# Side-chain swaps in a minibinder against a Thiomicrorhabdus diphosphokinase

The target is 2-amino-4-hydroxy-6-hydroxymethyldihydropteridine diphosphokinase from Thiomicrorhabdus: MSVVESQVFLGLGSNLDNPKRQLERAIEALHSHPEISAVMSSSFYGSKPLGPQDQPDFVNAVLQVSTSLSPQALLKVTQNIEETLGRVKKRHWGERLIDVDILVYGSQVIDEDNLQIPHPQIPNRDFVLLPIQEISPNLSIPNLPNLEQMISALDETFVVALDAS

The starting binder has 68 residues: SFSFKDAAEAARTINDLFEKYKGADKKGKKKLADELEDLLDYLQKNYRSRPIVRKAFQEAFDYIMADQ

Structure prediction before any mutation:
Amino acid sequence: MSVVESQVFLGLGSNLDNPKRQLERAIEALHSHPEISAVMSSSFYGSKPLGPQDQPDFVNAVLQVSTSLSPQALLKVTQNIEETLGRVKKRHWGERLIDVDILVYGSQVIDEDNLQIPHPQIPNRDFVLLPIQEISPNLSIPNLPNLEQMISALDETFVVALDAS
Amino acid sequence: SFSFKDAAEAARTINDLFEKYKGADKKGKKKLADELEDLLDYLQKNYRSRPIVRKAFQEAFDYIMADQ
């Protein structure tokens, strides 16, 4: 019998060590996994950090993938990518390592100590909502308003899509 | 621990902590600076592009860095 695949949205972000290159490495690692298939990638989006202004800008993207991995197995994959790529120590008040977040996993709702799906901060994150709108404007996310409503609720935002990612 | 209705509530929380910082003694200032740094992790992930939050946080941050 066929293996069941789920449609998954992943959020990627970094402001360390050439953030665009860090995201590219994370995307390559995800797409090379035998149980993960690429579906769609957003543009890269830039935003300025809070705190020390001598740190790099954040770069964020959202990926849509298809996978037969369970949510917990996928979490292990994303955590391994974070560990492998993000070895630069965070300074006090400062820079973040690469993050790879599971945003949406099909229609599943998960609320466990180590995993919450849909990601609870989606409604507050312009650097998640705008990339999702780019690649899947009609995405229905369990227990959240539609995408247009969530984006309208942001009022003002300064995240910008970067050209030629 | 942190949860805000909107960017305005986040900004008010920053401003409240900052006012307490300015009025605190040396021990209180250290504690409040640590609390603002913990809040930064949440704001960085959720509100970093919101102008009202940026203004409030960067003002407090700049003051604290100069005061140390």

The binder docks through helix 2, helix 3 and the loop between them. The helices lie against target Leu50 and Trp93, while the loop reaches toward target Asn124, Phe127 and Phe158. All structures and binding effects here are computed predictions, not experimental measurements.

## The loop and its flanking helices

The first variant carries lysine in place of Arg50 and asparagine in place of Gln58, and predicted affinity falls. Arg50 rests against target Leu154, which lysine only grazes. Asparagine keeps the hydrogen bond to the target's Gly51 backbone but gives up packing on its Leu50. Either loss could be responsible, so the starting design remains the current lead.

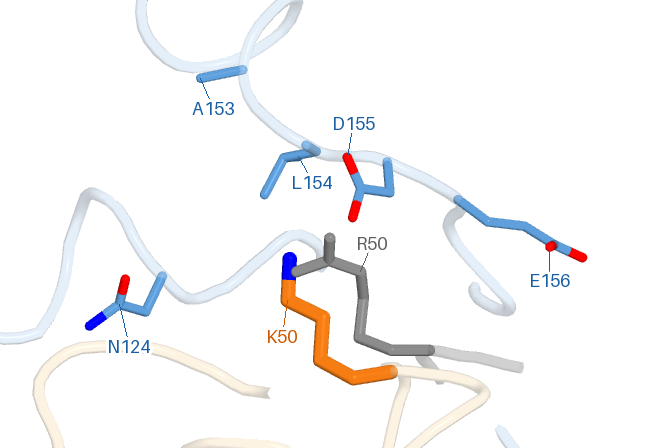
Lysine in place of binder Arg50 near target Asn124, Leu154 and Asp155, with the old side chain gray, the new one orange and target residues blue. Dashes in these pictures mark polar contacts in a single prediction; the text counts only contacts that most of the models share.

Leucine in place of Glu37, together with arginine in place of Lys45, leaves predicted affinity about level. Leucine still touches target Trp93 but cannot hydrogen-bond to its backbone or to His92. Arginine adds a salt bridge with target Asp99. Gain and loss may cancel, and neither swap is kept.

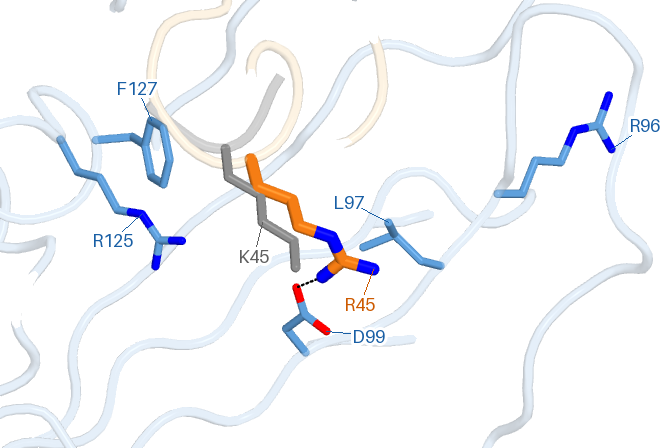
Arginine in place of binder Lys45, with target Arg96, Asp99 and Arg125.

Histidine in place of Phe57 is predicted to weaken binding sharply. Phenylalanine spans target Leu50 and Trp93, whereas the smaller, more polar ring contacts only Trp93. Binder Gln58 also loses its bond to target Gly51. This patch probably needs a fully nonpolar partner.

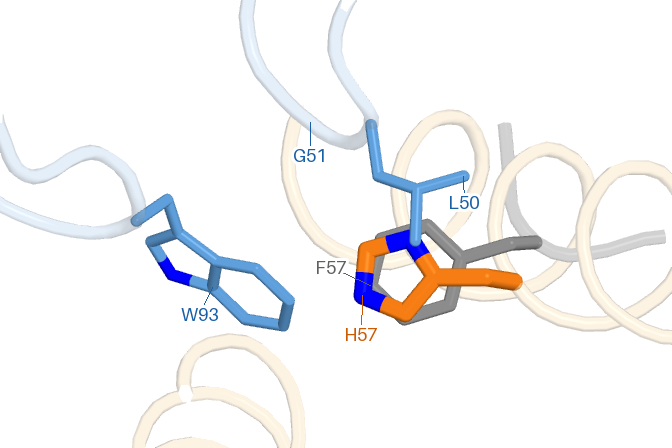
Histidine in place of binder Phe57, with target Leu50, Gly51 and Trp93.

## Binder positions 37, 48 and 58

With glutamine in place of Glu37 and glutamate in place of Arg48, predicted affinity falls steeply. In the current lead, Arg48 hydrogen-bonds to target Ser47 and Asn60 and lies against target Leu50, Phe58 and Phe127. Glutamate is shorter, oppositely charged and unable to donate those bonds. That is a plausible cause, but the variant has no reliable docked arrangement to inspect.

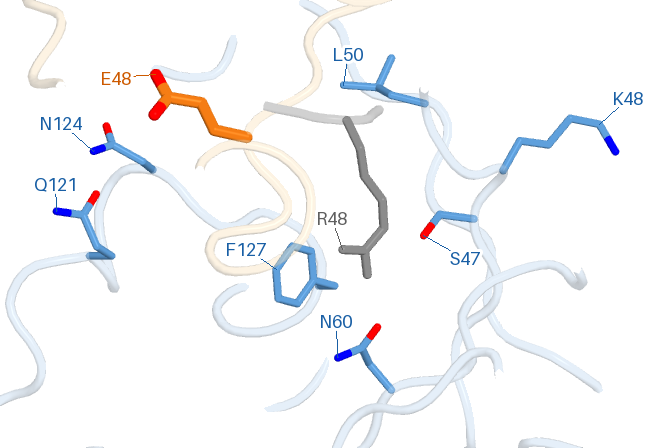
Glutamate in place of binder Arg48, laid onto the earlier design's pose, with target Ser47, Asn60 and Phe127.

Pairing glutamine in place of Glu37 with alanine in place of Arg48 is computed to be unfavorable. Glutamine preserves the hydrogen bonds to target His92 and Trp93, while alanine retains only the contact with target Leu50. Suspicion falls on position 48, although the swaps are not separated.

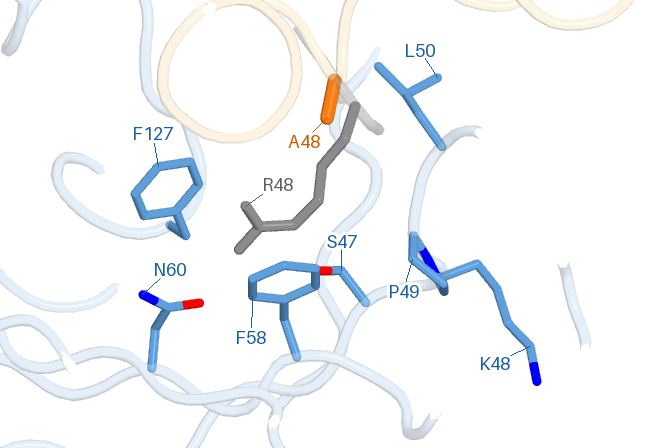
Alanine in place of binder Arg48, with target Ser47, Leu50, Asn60 and Phe127.

Aspartate in place of Gln58 is predicted to weaken binding. It hardly reaches target Leu50, and it has no amide to donate a hydrogen bond to the target's Gly51 backbone. Both shorter residues tried here lose packing, suggesting that glutamine's length matters.

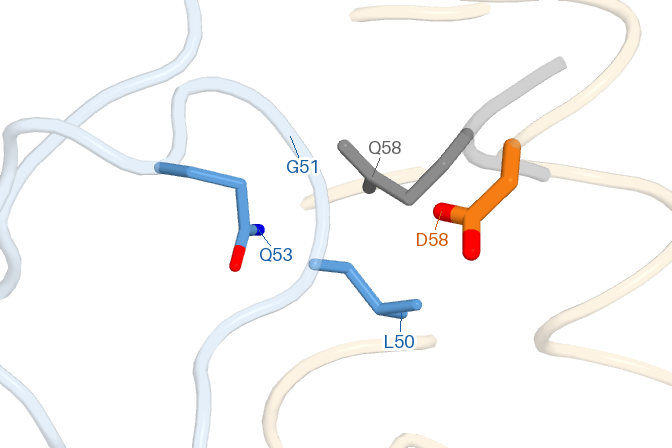
Aspartate in place of binder Gln58, with target Leu50, Gly51 and Gln53.

Isoleucine in place of Arg48 brings a large fall in predicted affinity. It packs against target Leu50 and Phe127 but loses Phe58 and the bonds to Ser47 and Asn60. Binder Phe57 also slips off target Leu50. Nonpolar bulk alone seems insufficient, though the contacts do not explain why this fares worse than the alanine variant.

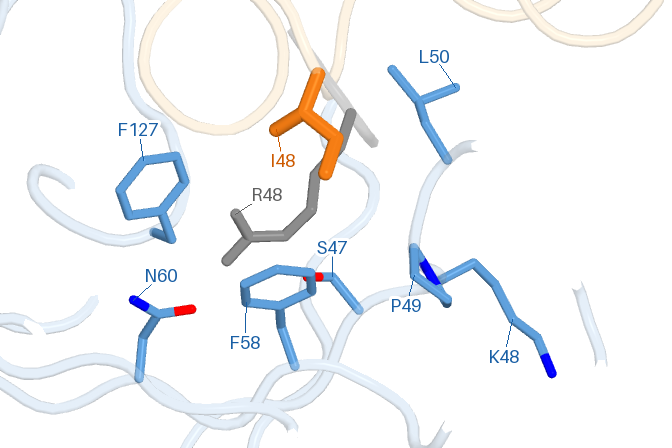
Isoleucine in place of binder Arg48, with target Ser47, Leu50, Asn60 and Phe127.

## The faces of helices 2 and 3

Arginine in place of Tyr42 makes little difference to predicted affinity. Tyrosine's hydrogen bond to target Gln121 disappears and arginine finds no lasting partner, while binder Arg54 picks up a bond to target Gln53. The tyrosine bond appears dispensable, but the swap is not carried forward.

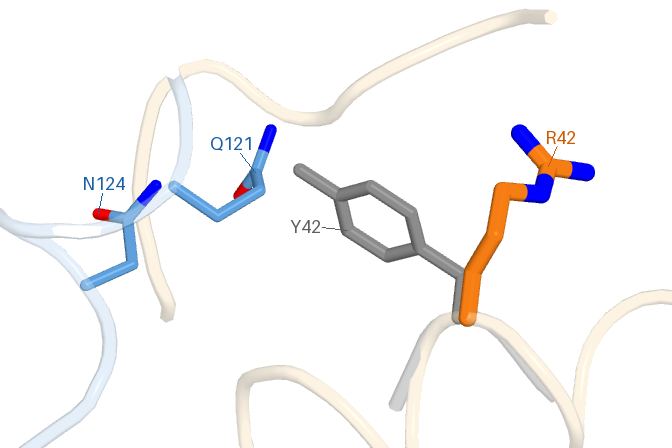
Arginine in place of binder Tyr42, with target Gln121 and Asn124.

A variant with arginine in place of Leu36 and valine in place of Tyr47 is computed to be strongly unfavorable. In the current lead, Leu36 packs against target Trp93 and Tyr47 against target Asn124. The swaps put a charge at a nonpolar contact and remove a broad ring. With no trustworthy docking for the variant, neither can be singled out.

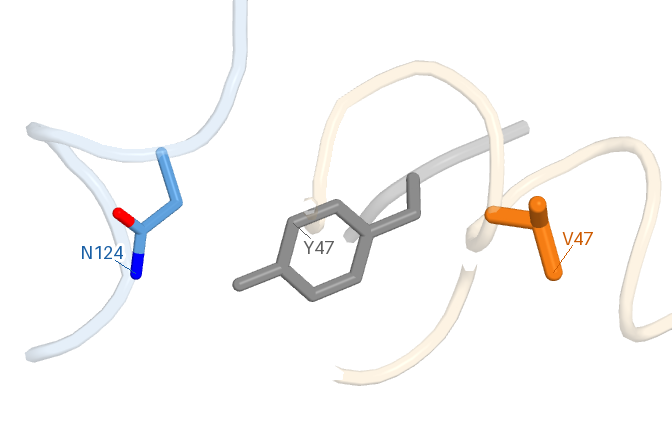
Valine in place of binder Tyr47, with target Asn124.

Histidine in place of Arg54, combined with tyrosine in place of Phe61, is predicted to strengthen binding. Histidine gives up arginine's hydrogen bonds to the target backbone at Lys48 and Pro49, but packs against target Phe158 as well as Leu50. Tyrosine keeps the ring contacts with target Gly51, Pro52 and Trp93. Elsewhere, binder Ser49 gains a backbone bond to target Thr157, and binder Ile64 reaches Trp93. Closer packing may explain the gain, which belongs to the pair. This variant becomes the current lead.

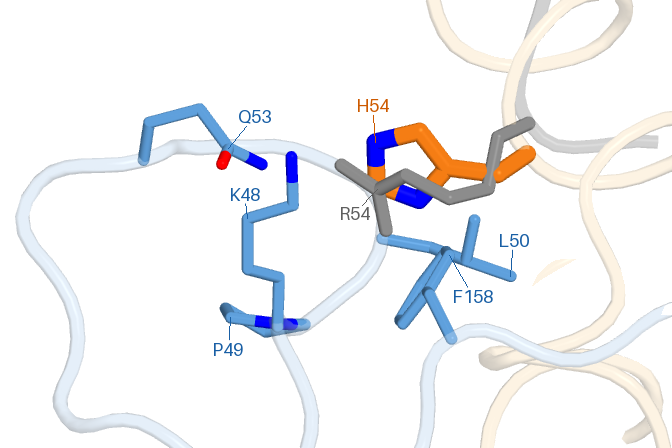
Histidine in place of binder Arg54, with target Lys48, Pro49, Leu50 and Phe158.

## The loop and the start of helix 3

Predicted affinity falls a long way with histidine in place of Tyr47. In the current lead, tyrosine both packs against target Asn124 and hydrogen-bonds to it. Histidine keeps only the packing, perhaps because it is too short to place a polar group where the hydroxyl sits.

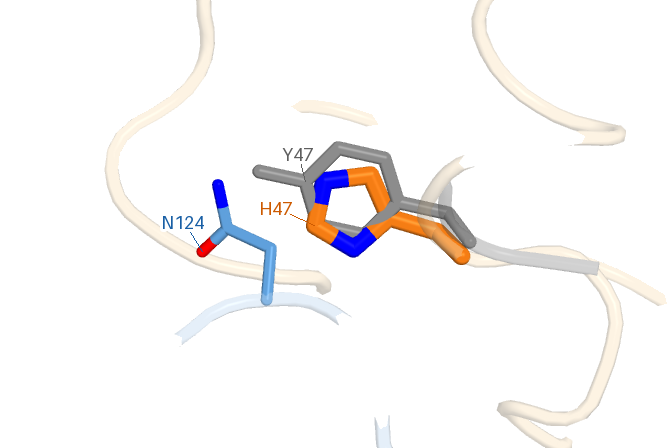
Histidine in place of binder Tyr47, with target Asn124.

Isoleucine in place of Lys45, along with glutamate in place of Ser49, is predicted to weaken binding greatly. In the current lead, Lys45 bonds to target Arg125 through its backbone. Ser49 hydrogen-bonds to target Asp126, bonds through its backbone to Thr157 and Phe158, and packs on Phe158 and Val159. Glutamate might crowd this spot and repel Asp126, but the variant's placement is too uncertain to tell, and isoleucine may contribute.

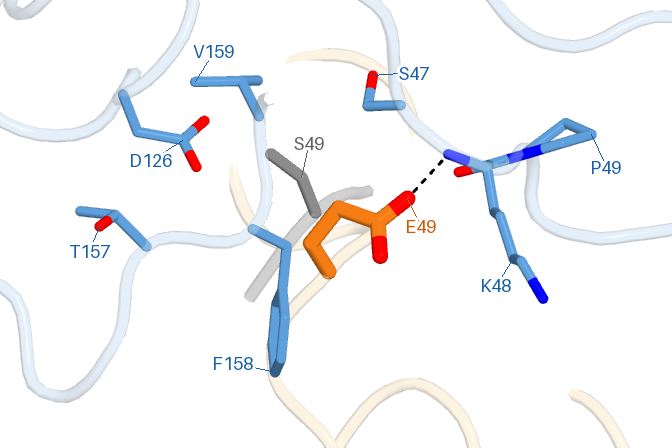
Glutamate in place of binder Ser49, with target Asp126, Thr157, Phe158 and Val159.

With methionine in place of Pro51, predicted affinity rises. Methionine keeps the packing on target Glu156 and Phe158, loses that on Thr157, and adds a backbone-to-backbone hydrogen bond with Glu156. Proline has no backbone NH to donate, so freeing that group is the likely benefit. Binder Arg50 also shifts from target Leu154 toward Asp155. The swap is kept in the new current lead.

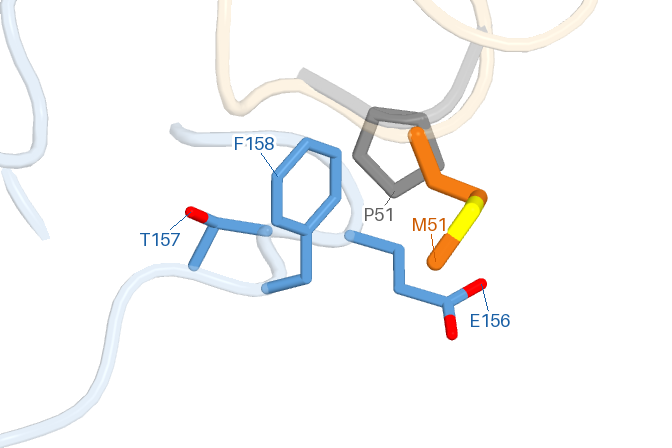
Methionine in place of binder Pro51, with target Glu156, Thr157 and Phe158.

Proline in place of Arg50 is computed to be highly unfavorable. Arginine now forms a salt bridge with target Asp155, packs on Asp126 and hydrogen-bonds to the Asn124 backbone. Proline merely brushes target Glu156 and Thr157, and binder Ser49 loses its packing on target Phe158. Lost reach and charge probably matter, and proline may also distort the loop.

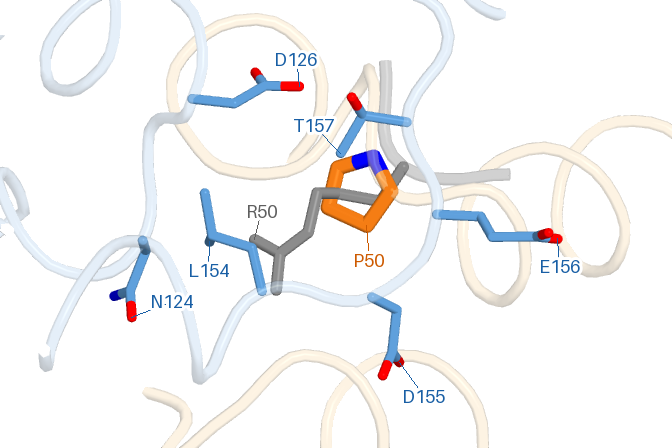
Proline in place of binder Arg50, with target Asn124, Asp126 and Asp155.

Tyrosine in place of Ser49 sends predicted affinity far down. The ring leaves serine's partners, bonding instead to target Gln121 and packing on Asn124, Arg125 and Phe127. Binder Tyr47 loses its bond to target Asn124, and binder Met51 its bond to target Glu156. As the glutamate variant hinted, a large residue seems not to fit here.

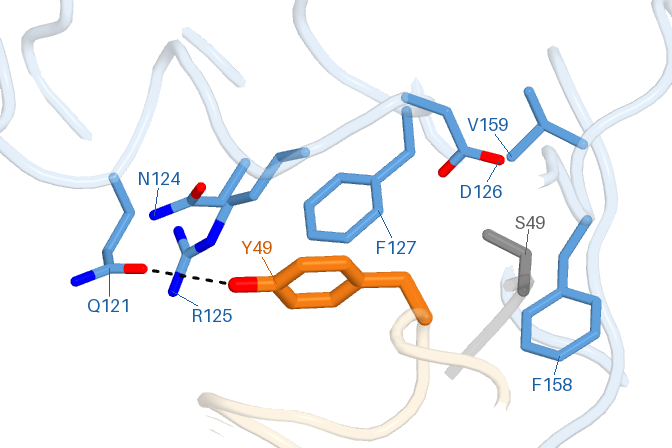
Tyrosine in place of binder Ser49, with target Gln121, Asn124, Asp126 and Phe158.

Glutamine in place of Arg48 is predicted to weaken binding substantially. It retains the hydrogen bonds to target Ser47 and Asn60 and the packing on Phe58 and Phe127, but loses Leu50. Binder Glu37 also loosens against target His92 and Trp93. Taken together, the swaps here suggest that arginine's combination of length, hydrogen bonding and perhaps charge is what counts.

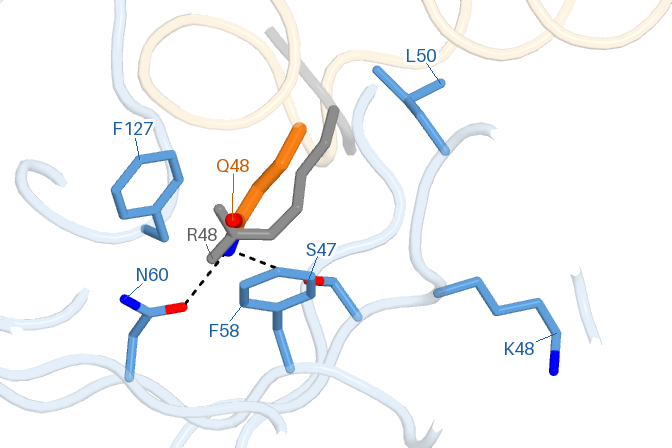
Glutamine in place of binder Arg48, with target Ser47, Leu50, Phe58 and Asn60.

## Around target Trp93

Leucine in place of Tyr61 produces a steep fall in predicted affinity. It still meets target Gly51 and Trp93 but misses Pro52, and binder Gln58 comes away from target Leu50. Phenylalanine and tyrosine both cover Pro52, so a flat aromatic ring is probably what suits this surface.

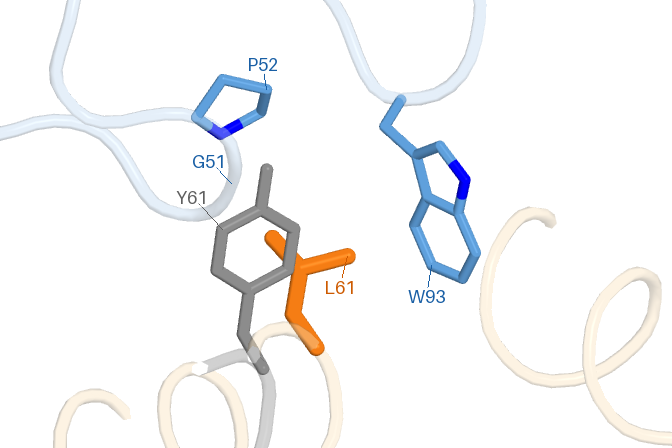
Leucine in place of binder Tyr61, with target Gly51, Pro52 and Trp93.

Arginine in place of Glu37 is computed to be unfavorable. It packs on target His92 and Trp93 but loses the hydrogen bonds to both, which glutamate and glutamine can accept. The leucine variant lost them too without a net penalty, so either its Arg45 compensated or the positive charge is an added cost here.

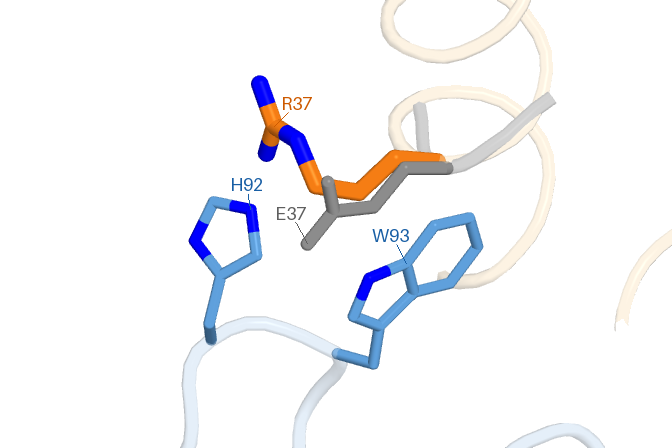
Arginine in place of binder Glu37, with target His92 and Trp93.

## What the target wants

The best design carries methionine in place of Pro51, histidine in place of Arg54 and tyrosine in place of Phe61. Its interface is confidently modelled, and its predicted affinity is far above that of the start.

Its sequence is: SFSFKDAAEAARTINDLFEKYKGADKKGKKKLADELEDLLDYLQKNYRSRMIVHKAFQEAYDYIMADQ

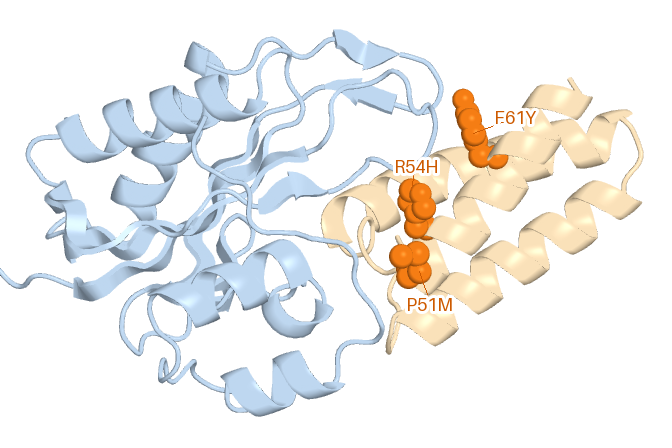
The final complex, with the target pale blue, the binder pale orange and the side chains that differ from the start as orange spheres.

In the binder's loop, the predictions favor tyrosine at 47 against target Asn124, and arginine at 48 reaching target Ser47 and Asn60 past Leu50, Phe58 and Phe127. They also favor a small serine at 49 beside target Asp126, and arginine at 50 paired with target Asp155.

Along the helices, they favor methionine at 51, probably for the backbone NH it offers target Glu156. Phenylalanine at 57, glutamine at 58 and an aromatic ring at 61 cover the target's Leu50 to Pro52 stretch and Trp93. His54 and Tyr61 are supported as an improvement only together. Glutamate at 37 suits target His92, while position 42 appears tolerant.

The predictions argue against shortening the side chains at binder positions 47, 48, 50 and 58, adding bulk at 49, or placing proline at 50 or 51. They likewise disfavor a polar ring at 57, leucine at 61 and arginine at 37.